# A minibinder against molybdopterin-guanine dinucleotide biosynthesis protein B

A tyrosine, set in a helix beside a stretch of β-strands, is the landmark of this site on bacterial molybdopterin-guanine dinucleotide biosynthesis protein B. The binder is a miniprotein of 68 residues. Its structures, and every verdict on whether mutations help, hurt or leave binding unchanged, are computed rather than measured.

Target sequence: MVSTSSSNESNSAPPIICISGFSGSGKTTLIVGLISHLTREGFRVGTIKHDVHGFNIDQPGKDSYRHKEAGASAAIITSPTRFAMVADTDEDRSPESYLPLMSGLDIVVAEGFKRAKLPKIEVFRPETGKGRACENDPYLIAMASNASLDTDVPRFPLDATRQIADFIIDRLKLQKKD

Starting binder: MSIEDLAPVFVIQEDGRIILEVNKADLDPSSPNYKDAMRFIRNGKRFILELIEKNPKIIAEFSLEELQ

A model of the two together, with the target as the first chain:
Amino acid sequence: MVSTSSSNESNSAPPIICISGFSGSGKTTLIVGLISHLTREGFRVGTIKHDVHGFNIDQPGKDSYRHKEAGASAAIITSPTRFAMVADTDEDRSPESYLPLMSGLDIVVAEGFKRAKLPKIEVFRPETGKGRACENDPYLIAMASNASLDTDVPRFPLDATRQIADFIIDRLKLQKKD
Amino acid sequence: MSIEDLAPVFVIQEDGRIILEVNKADLDPSSPNYKDAMRFIRNGKRFILELIEKNPKIIAEFSLEELQ
């Protein structure tokens, strides 16, 4: 019998919120502020990033890097400030499928993923000239922007980090820590 | 201050490469984030071992200290 009670079995997926928008919109600045506020409120936070141009934490050929060879690999990579585990997968998976790796955390903040079918907040600056990334998206739940916008969802100024964090807590029904 | 300084990070690259990253300061038992960092690493080790089982050409190398 698999229990359906509130038992805290390991590997349960935490709630997730996407912070989306075009490059230069201020996503990373907002995310840093959100993590800081949520942590201060007692929530344990994880993050997911999507990197479309490739990502290296360290440069190959230094002693801080165990090894990569032709073909598939998994490795531990280290630098003065970071510890990382790297793996090549043989398939592309939806970002939701990785949430169990974040088990034990109270919320995951995802940077990007503007087309995911997940709750999201768009960070928008008209100065980028790229328009709105999530227009007509049924999963959009708020805008972060200093611009005046015609939208059906709440809008917050870009620097309203506490108000945005409180909105996320309420909307995702996050449980406060004592 | 970067995201990686504040929380565990999971990076998904376009070609399916994954990176599980923590701030090295959180691997010190005195860090308030230590338990969460270690849980993230443990879950990552389990995930990588499952990848190797499904695709035997994937090779993982870990030091004995990291297997403790």
């Amino acid at each position: 019998m698999v229990s359906t009670s509130s038992s805290n079995e390991s590997n349960s997926a935490p709630p997730i919120i996407c912070i989306s928008g075009f490059s230069g919109s201020g996503k990373t600045t907002l995310i840093v502020g959100l993590i800081s506020h949520l942590t201060r409120e007692g929530f344990r936070v994880g993050t997911i990033k999507h990197d479309v141009h490739g990502f290296n934490i360290d440069q190959p050929g230094k002693d801080s890097y165990r090894h990569k060879e032709a073909g598939a690999s998994a490795a531990i990579i280290t630098s003065p400030t970071r510890f990382a585990m790297v793996a090549d997968t043989d398939e592309d998976r939806s970002p939701e499928s990785y949430l169990p790796l974040m088990s034990g955390l109270d919320i995951v903040v995802a940077e990007g993923f503007k087309r995911a079918k997940l709750p999201k907040i768009e960070v928008f600056r008209p100065e980028t000239g790229k328009g709105r990334a999530c227009e007509n998206d049924p999963y959009l739940i708020a805008m972060a922007s200093n611009a005046s916008l015609d939208t059906d969802v709440p809008r917050f100024p870009l620097d309203a980090t506490r108000q945005i964090a409180d909105f996320i807590i309420d909307r995702l029904k996050l449980q406060k820590k004592d | 201050m970067s995201i990686e300084d504040l929380a565990p990070v999971f990076v998904i690259q376009e070609d399916g490469r994954i990176i599980l990253e923590v701030n090295k300061a959180d691997l010190d038992p005195s860090s308030p984030n230590y338990k969460d960092a270690m849980r993230f690493i443990r879950n990552g080790k389990r995930f990588i071992l499952e990848l190797i089982e499904k695709n035997p050409k994937i090779i993982a190398e870990f030091s004995l200290e990291e297997l403790q």

The starting binder cannot be placed on the target with confidence. Each trial mutates the working design, the best so far, and is compared with it. Mutations always refer to the binder, and since they come in groups, any explanation is an inference.

## The binder's strands and their surroundings

What do p.Phe10Ser, p.Glu21Tyr and p.Arg39Glu do to the starting binder? They are predicted to improve binding greatly, and the variant becomes the working design. Ser10, on the binder's first strand, hydrogen-bonds to target Thr47. Tyr21, on the second, rests against target Phe55 and Arg82 and hydrogen-bonds to the arginine. Glu39, in the first helix, only grazes target Ser103. With no reliable earlier pose to compare, the credit cannot be divided.

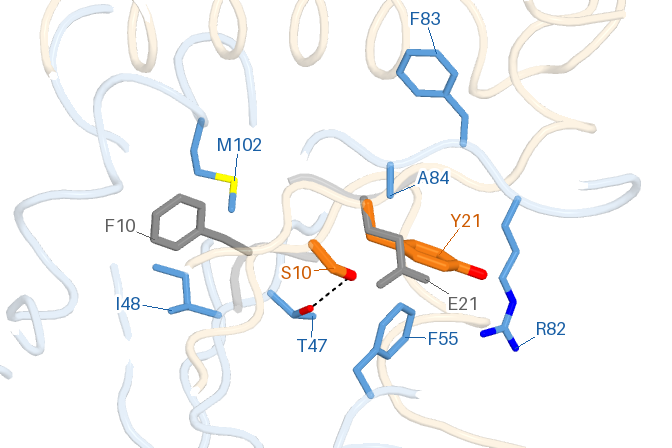
The mutations p.Glu21Tyr and p.Phe10Ser near target Thr47, Phe55 and Arg82, with old side chains gray, new ones orange and target residues blue. Throughout, dashed lines are the polar contacts of just the one model drawn; a bond that most other predictions lack is treated as absent in the text.

How does the design take p.Ile3Leu, p.Pro8Lys and p.Leu20Tyr? Predicted affinity is far lower, and no dependable pose remains. In the working design, binder Ile3 lies against target Thr28, Ile31 and Thr47, while Pro8 hardly reaches Val45. Binder Leu20 pairs its backbone with target Met85 and nestles against Met85 and Leu101, a greasy spot that may not accommodate tyrosine's larger, polar-tipped ring.

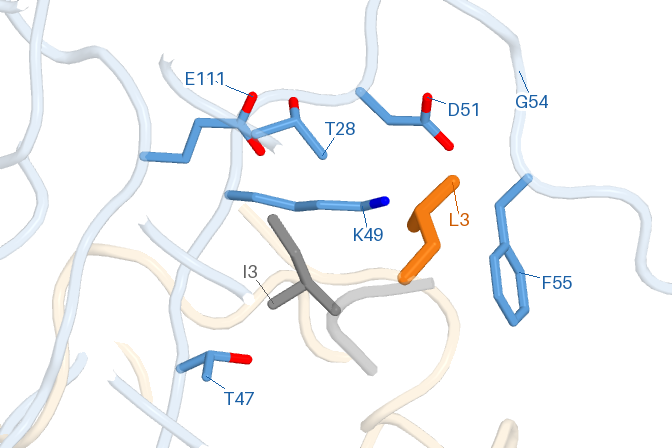
The p.Ile3Leu mutation, laid onto the earlier pose, near target Thr28 and Thr47.

What follows from p.Gln13Thr, p.Arg17Trp and p.Glu66Asn? They are expected to reduce affinity sharply, leaving the binder's placement uncertain. Binder Arg17 has only glancing contacts and Glu66 no lasting ones. Binder Gln13, however, pairs its backbone with target Lys49 and Asp51 and hydrogen-bonds to Tyr98, the landmark tyrosine, and to the Arg93 backbone. Threonine is probably too short to span that network.

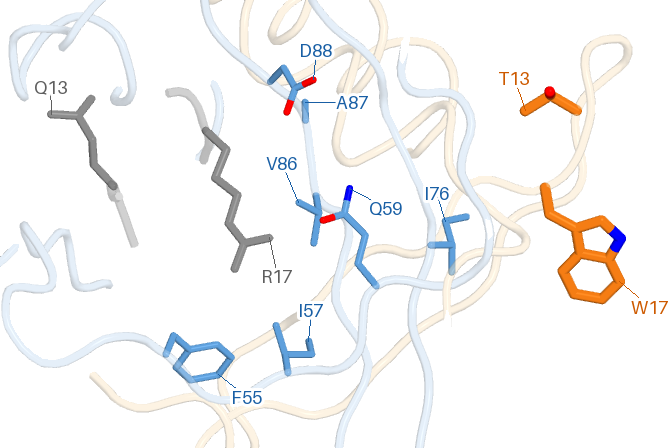
The mutations p.Gln13Thr and p.Arg17Trp, laid onto the earlier pose, with target Phe55, Val86 and Ala87.

And p.Gln13Arg with p.Leu20Tyr and p.Leu51Phe? The variant is far inferior by the score, again without a trustworthy pose. Binder Leu51 only skims target Asp88, Thr89 and Arg93. Arginine at binder position 13 has length, but its charged tip cannot accept hydrogen bonds as glutamine's amide can. Tyr20 is also present again, so either could be responsible.

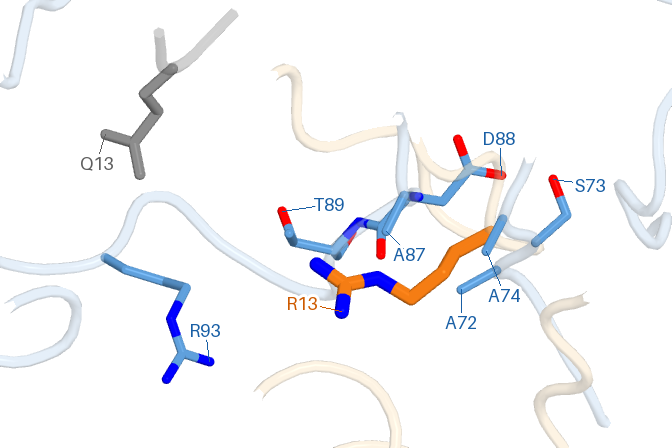
The p.Gln13Arg mutation, laid onto the earlier pose, with target Asp88, Thr89 and Arg93.

What comes of p.Ser10Arg, p.Tyr21Glu and p.Lys57Glu? Predicted affinity is higher, and all three pass into the working design. Binder Arg10 gives up the bond to target Thr47 and sits near the like-charged Arg82. Binder Glu21 trades tyrosine's contacts for packing against target Arg82 and Ala84, while Glu57 remains peripheral. Meanwhile binder Glu4 switches its salt bridge from target Lys49 to Arg82. Acidic neighbours may offset the repulsion between the arginines.

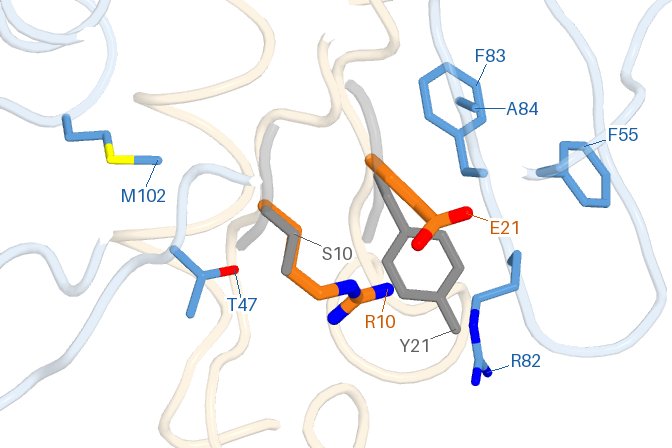
The mutations p.Tyr21Glu and p.Ser10Arg beside target Thr47, Arg82 and Ala84.

## The first helix and the loop before it

Do p.Asp36Asn, p.Glu39Gly and p.Phe40Leu change the picture? They are predicted to impair binding. Neutral Asn36 still meets target Leu105 but forfeits aspartate's salt bridge to Arg44. Binder Phe40 covers target Leu101 and Met102, whereas the smaller leucine reaches only Leu101. Position 39 makes little contact either way, though glycine tends to loosen a helix.

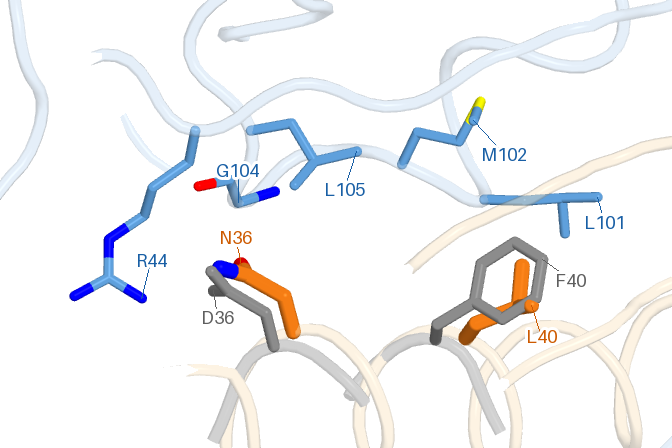
The mutations p.Asp36Asn and p.Phe40Leu facing target Arg44, Leu101, Met102 and Leu105.

What is the effect of p.Phe40Ala, p.Asn43Lys and p.Phe62Val? Predicted affinity falls steeply. Binder Ala40 scarcely meets target Leu101 and leaves Met102, suggesting again that this patch needs a large hydrophobic cover. Binder Lys43 keeps the Leu101 contact and adds a hydrogen bond to target Ser103. Binder Val62 retains target Ile76 but exchanges Ala75 for Ala74, with less surface to offer than phenylalanine.

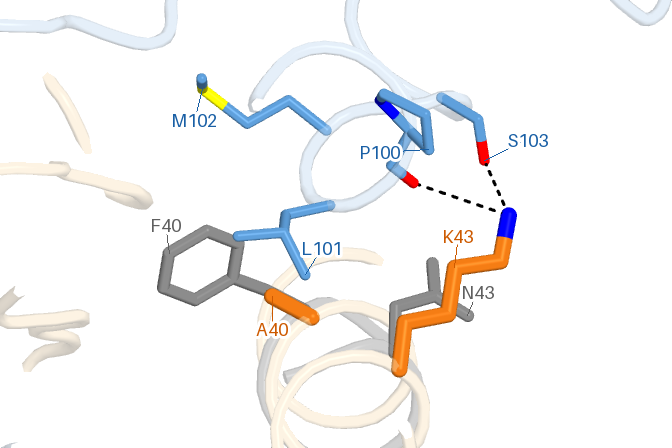
The mutations p.Asn43Lys and p.Phe40Ala against target Leu101, Met102 and Ser103.

How do p.Lys24Glu, p.Leu27Phe and p.Asp36Ser fare? They are expected to reduce affinity substantially. In the loop after the binder's second strand, Lys24 touches target Thr78 and hydrogen-bonds to the Ser79 backbone. Glutamate loses both contacts, and cannot donate a bond to a carbonyl as lysine can. Binder position 27 meets target Phe83 either way. Binder Ser36 bonds to the backbone of target Gly104 but abandons the Arg44 salt bridge.

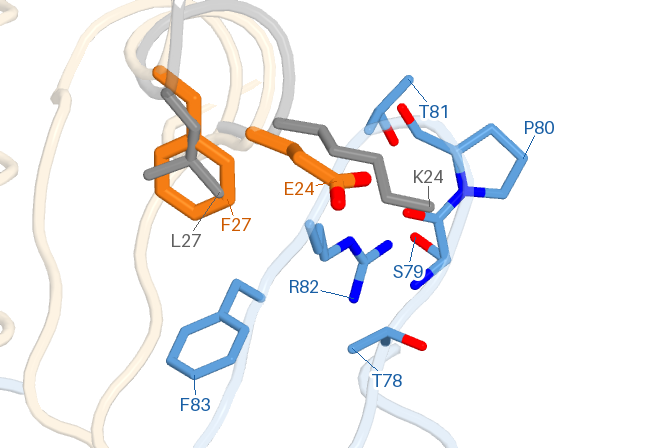
The mutations p.Lys24Glu and p.Leu27Phe along target Thr78, Ser79, Thr81 and Phe83.

## The first strand and the flanking contacts

Where do p.Val11Phe, p.Ile59Met and p.Phe62Met lead? The variant is inferior by the score. Binder Phe11 preserves valine's backbone pairing with target Thr47 and Lys49 and its contacts with Ile48, Tyr98 and Met102, and adds Leu101. Yet binder Ile18 loses target Tyr98 and Leu20 loses Leu101, as though the ring crowds them out. Binder Met59 drops a backbone bond to target Ala74, and Met62 leaves Ala75 and Ile76, merely brushing His67.

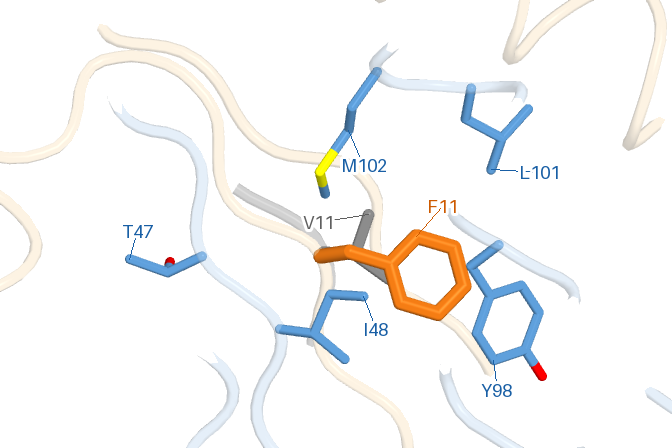
The p.Val11Phe mutation among target Ile48, Tyr98, Leu101 and Met102.

What about p.Leu6Phe, p.Glu14Leu and p.Ile41His? They are predicted to impair binding severely. Binder Phe6 keeps target Ile35 and Ser36 but loses Val32. Binder Leu14 lies against target Asp51 and cannot make glutamate's hydrogen bond to the Phe55 backbone. Binder Ile41 touches target Phe83 and Met85, while histidine keeps only Phe83, perhaps being too polar for that surface.

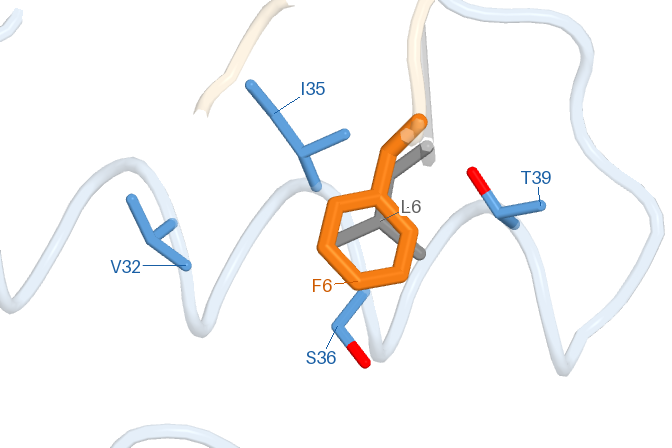
The p.Leu6Phe mutation next to target Val32, Ile35 and Ser36.

How does the interface respond to p.Glu4Tyr, p.Val9Phe and p.Glu57Ile? Predicted affinity is much lower. Binder Tyr4 still touches target Arg82, without the salt bridge, and position 57 stays marginal. Binder Phe9 keeps target Leu105 but loses valine's backbone bond to Thr47, and binder Asp36 no longer nestles against Arg44 and Leu105. The ring may be prying the paired strands apart.

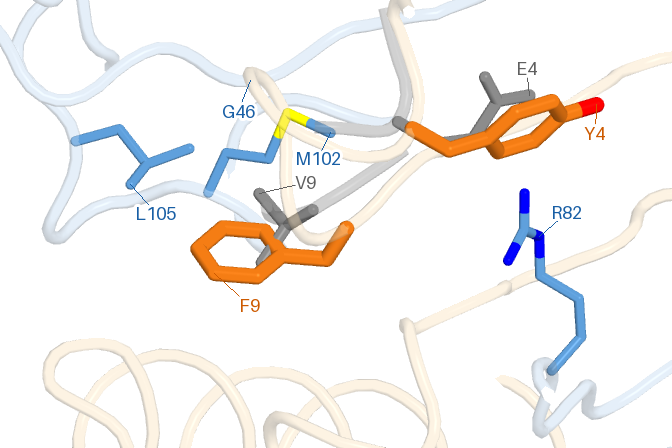
The mutations p.Val9Phe and p.Glu4Tyr near target Gly46, Arg82 and Leu105.

## The second strand and the helical face

What happens with p.Lys24Ile, p.Lys45Arg and p.Phe47Leu? They are expected to reduce affinity. Binder Ile24 keeps the backbone pairing with target Thr81 and gains Phe83, but has no amine to bond to Ser79. Binder position 45 stays at the fringe of target Met85. Binder Phe47 spans target Arg93, Tyr98 and Leu101, whereas leucine misses Tyr98 and only grazes the others, probably leaving a gap.

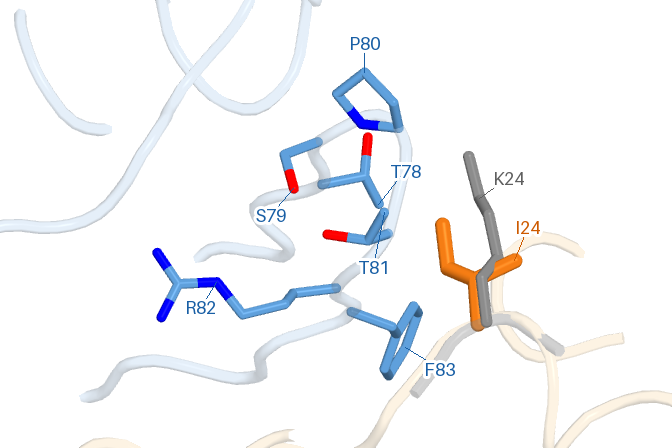
The p.Lys24Ile mutation beside target Ser79, Thr81 and Phe83.

What do p.Glu4Asp, p.Ile18Val and p.Glu39Arg bring? They are expected to enhance affinity and are carried into the working design. Binder Val18 keeps isoleucine's backbone bond to target Ala87 and its packing against Ala87 and Tyr98. Binder Asp4 loses the salt bridge to target Arg82, and Arg39 settles against Gly104, near the like-charged Arg44. These contacts do not explain the gain. A shift in the binder's opening loop may contribute, as Asp5 reaches target Val32 and Ala7 reaches Val45 and Gly46, although Ile3 and Leu6 lose contacts.

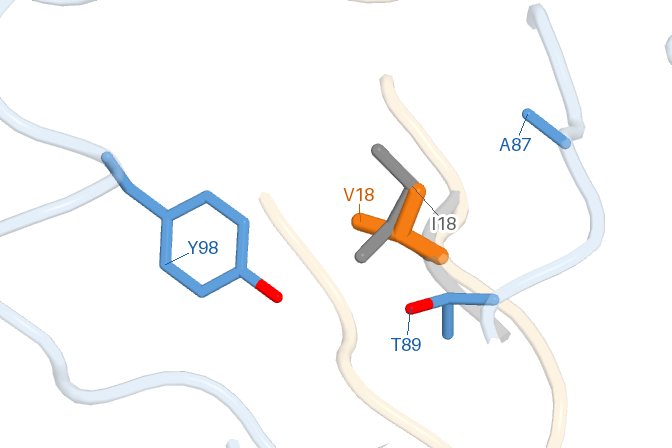
The p.Ile18Val mutation with target Ala87, Thr89 and Tyr98.

How do p.Asp15Tyr, p.Val18Thr and p.Glu21Leu compare? Predicted affinity is lower. Binder Tyr15 removes a charge close to the similarly acidic target Asp92 but hardly reaches His53. Binder Thr18 keeps its backbone pairing and hydrogen-bonds to target Tyr98, yet stops packing against Ala87, which may prefer a nonpolar neighbour. Binder Leu21 gains target Phe55 but loses the salt bridge that Glu21 now makes with Arg82.

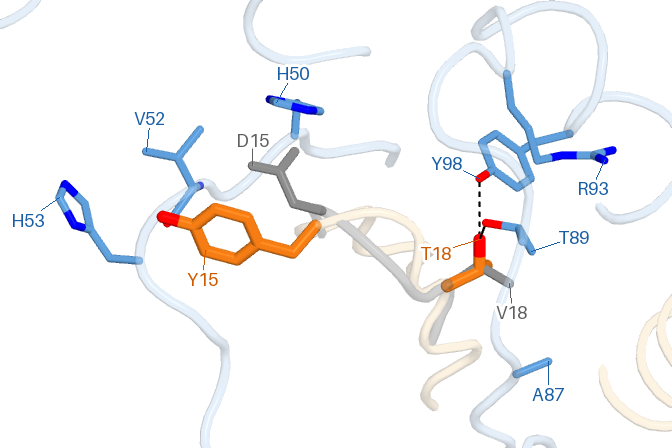
The mutations p.Val18Thr and p.Asp15Tyr near target His53, Ala87 and Tyr98.

## The paired strands and their ends

What results from p.Leu6Gln, p.Ala7Glu and p.Val11Leu? The trio is predicted to impair binding. Binder Gln6 gains hydrogen bonds to target Ser36, and Glu7 gains one to Thr47 while losing alanine's contact with Gly46. Binder Leu11 keeps the strand pairing but loses target Met102. Valine's compact, β-branched shape may fit here better than either leucine or phenylalanine.

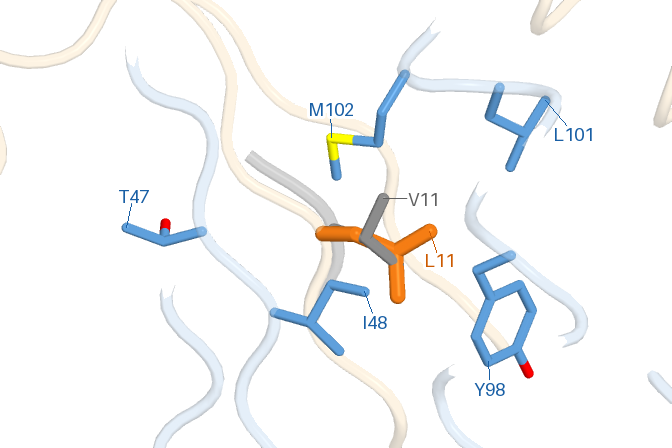
The p.Val11Leu mutation among target Ile48, Tyr98 and Met102.

What is the verdict on p.Gln13Phe, p.Val22Met and p.Phe62Ser? They are expected to reduce affinity. Binder Phe13 holds the backbone pairing and finds target Ile48 and Phe113, but sacrifices the hydrogen bonds to Tyr98 and Arg93, which the extra packing may not repay. Binder Met22 preserves valine's contacts with target Phe83. Binder Ser62 loses all of phenylalanine's current partners, target His67, Ile76 and Met85.

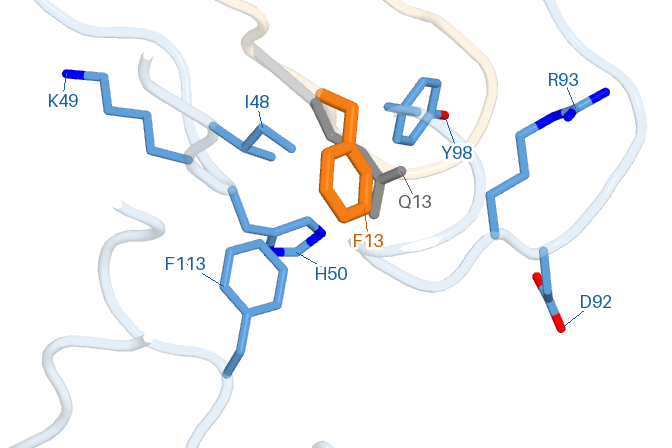
The p.Gln13Phe mutation amid target Ile48, Arg93, Tyr98 and Phe113.

How does the design handle p.Pro8Ser, p.Lys24Gln and p.Lys45Glu? Predicted affinity drops. Binder positions 8 and 45 have little target contact before or after. Binder Gln24 stays paired with target Thr81 and gains Pro80, but loses both the Ser79 bond and the salt bridge that lysine makes with Asp63 in this working design. A long, positive side chain seems to suit that loop.

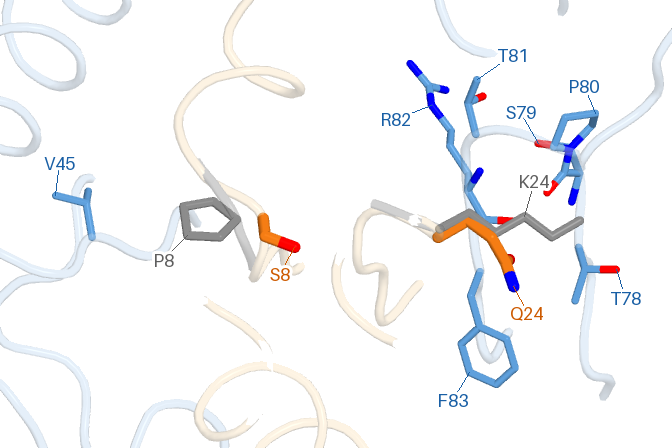
The mutations p.Lys24Gln and p.Pro8Ser with target Val45, Ser79, Pro80 and Thr81.

What do p.Val11Phe, p.Ile12Asp and p.Phe47Ile yield? Predicted affinity is far lower, and the binder can no longer be placed reliably. Binder Val11 and Phe47 both lean on target Tyr98, so that cluster is altered from two sides. Binder Ile12 only brushes target Lys49, but aspartate favors β-strands poorly and could unsettle the pairing. Phe11 kept a pose earlier, so it is unlikely to explain the collapse alone.

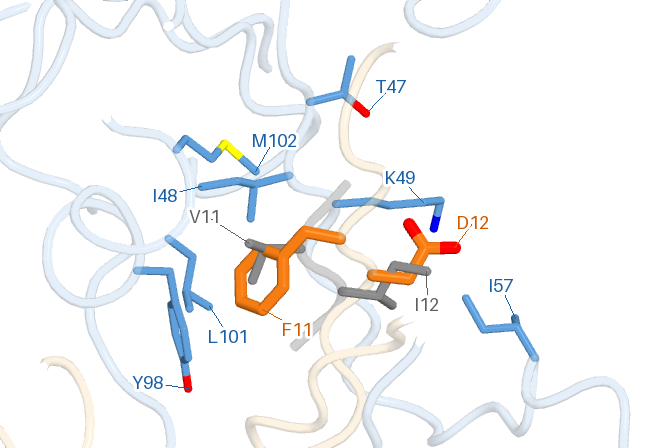
The mutations p.Val11Phe and p.Ile12Asp near target Ile48, Lys49 and Tyr98.

## What the target wants

The best design is the working design formed by p.Glu4Asp, p.Ile18Val and p.Glu39Arg. It has a confidently modelled interface and far higher predicted affinity than the start. Positions 21 and 39 have returned to their original residues, so the net mutations are p.Glu4Asp, p.Phe10Arg, p.Ile18Val and p.Lys57Glu.

Final binder: MSIDDLAPVRVIQEDGRVILEVNKADLDPSSPNYKDAMRFIRNGKRFILELIEKNPEIIAEFSLEELQ

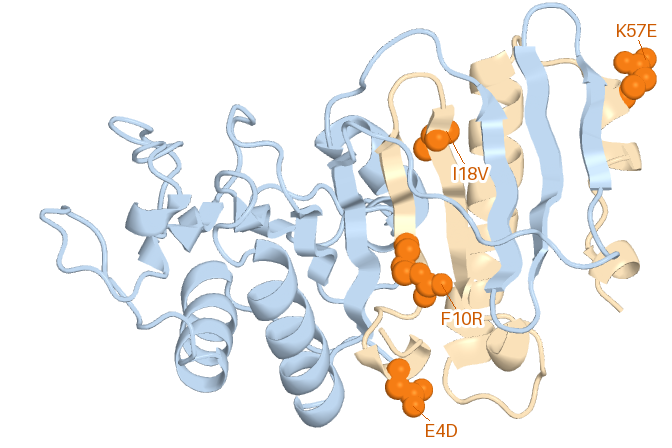
The final complex, with the target pale blue, the binder pale orange and side chains that differ from the start as orange spheres.

The predictions favor a binder that pairs backbones along two edges: binder residues 9, 11 and 13 with target Thr47, Lys49 and Asp51, and binder residues 16 to 24 with the target stretch from Thr89 back to Thr81. They favor compact hydrophobic side chains on these strands, namely Val9, Val11, Val18 and Leu20. Around target Tyr98, Leu101 and Met102, the binder's helix adds the broad rings of Phe40 and Phe47. Binder Ile41 covers target Phe83 and Met85, and Phe62 covers Ile76.

The favored polar anchors are binder Gln13 for target Tyr98 and the Arg93 backbone, Lys24 for Asp63 and Ser79, and Asp36 for Arg44. Binder Glu21 pairs with target Arg82, although tyrosine there also features in a predicted gain.

With the caveat that no mutation is tested alone, the predictions argue against aromatic rings at binder positions 9, 11 and 20, smaller side chains at 40, 47 and 62, and replacing Gln13, Lys24 or Asp36.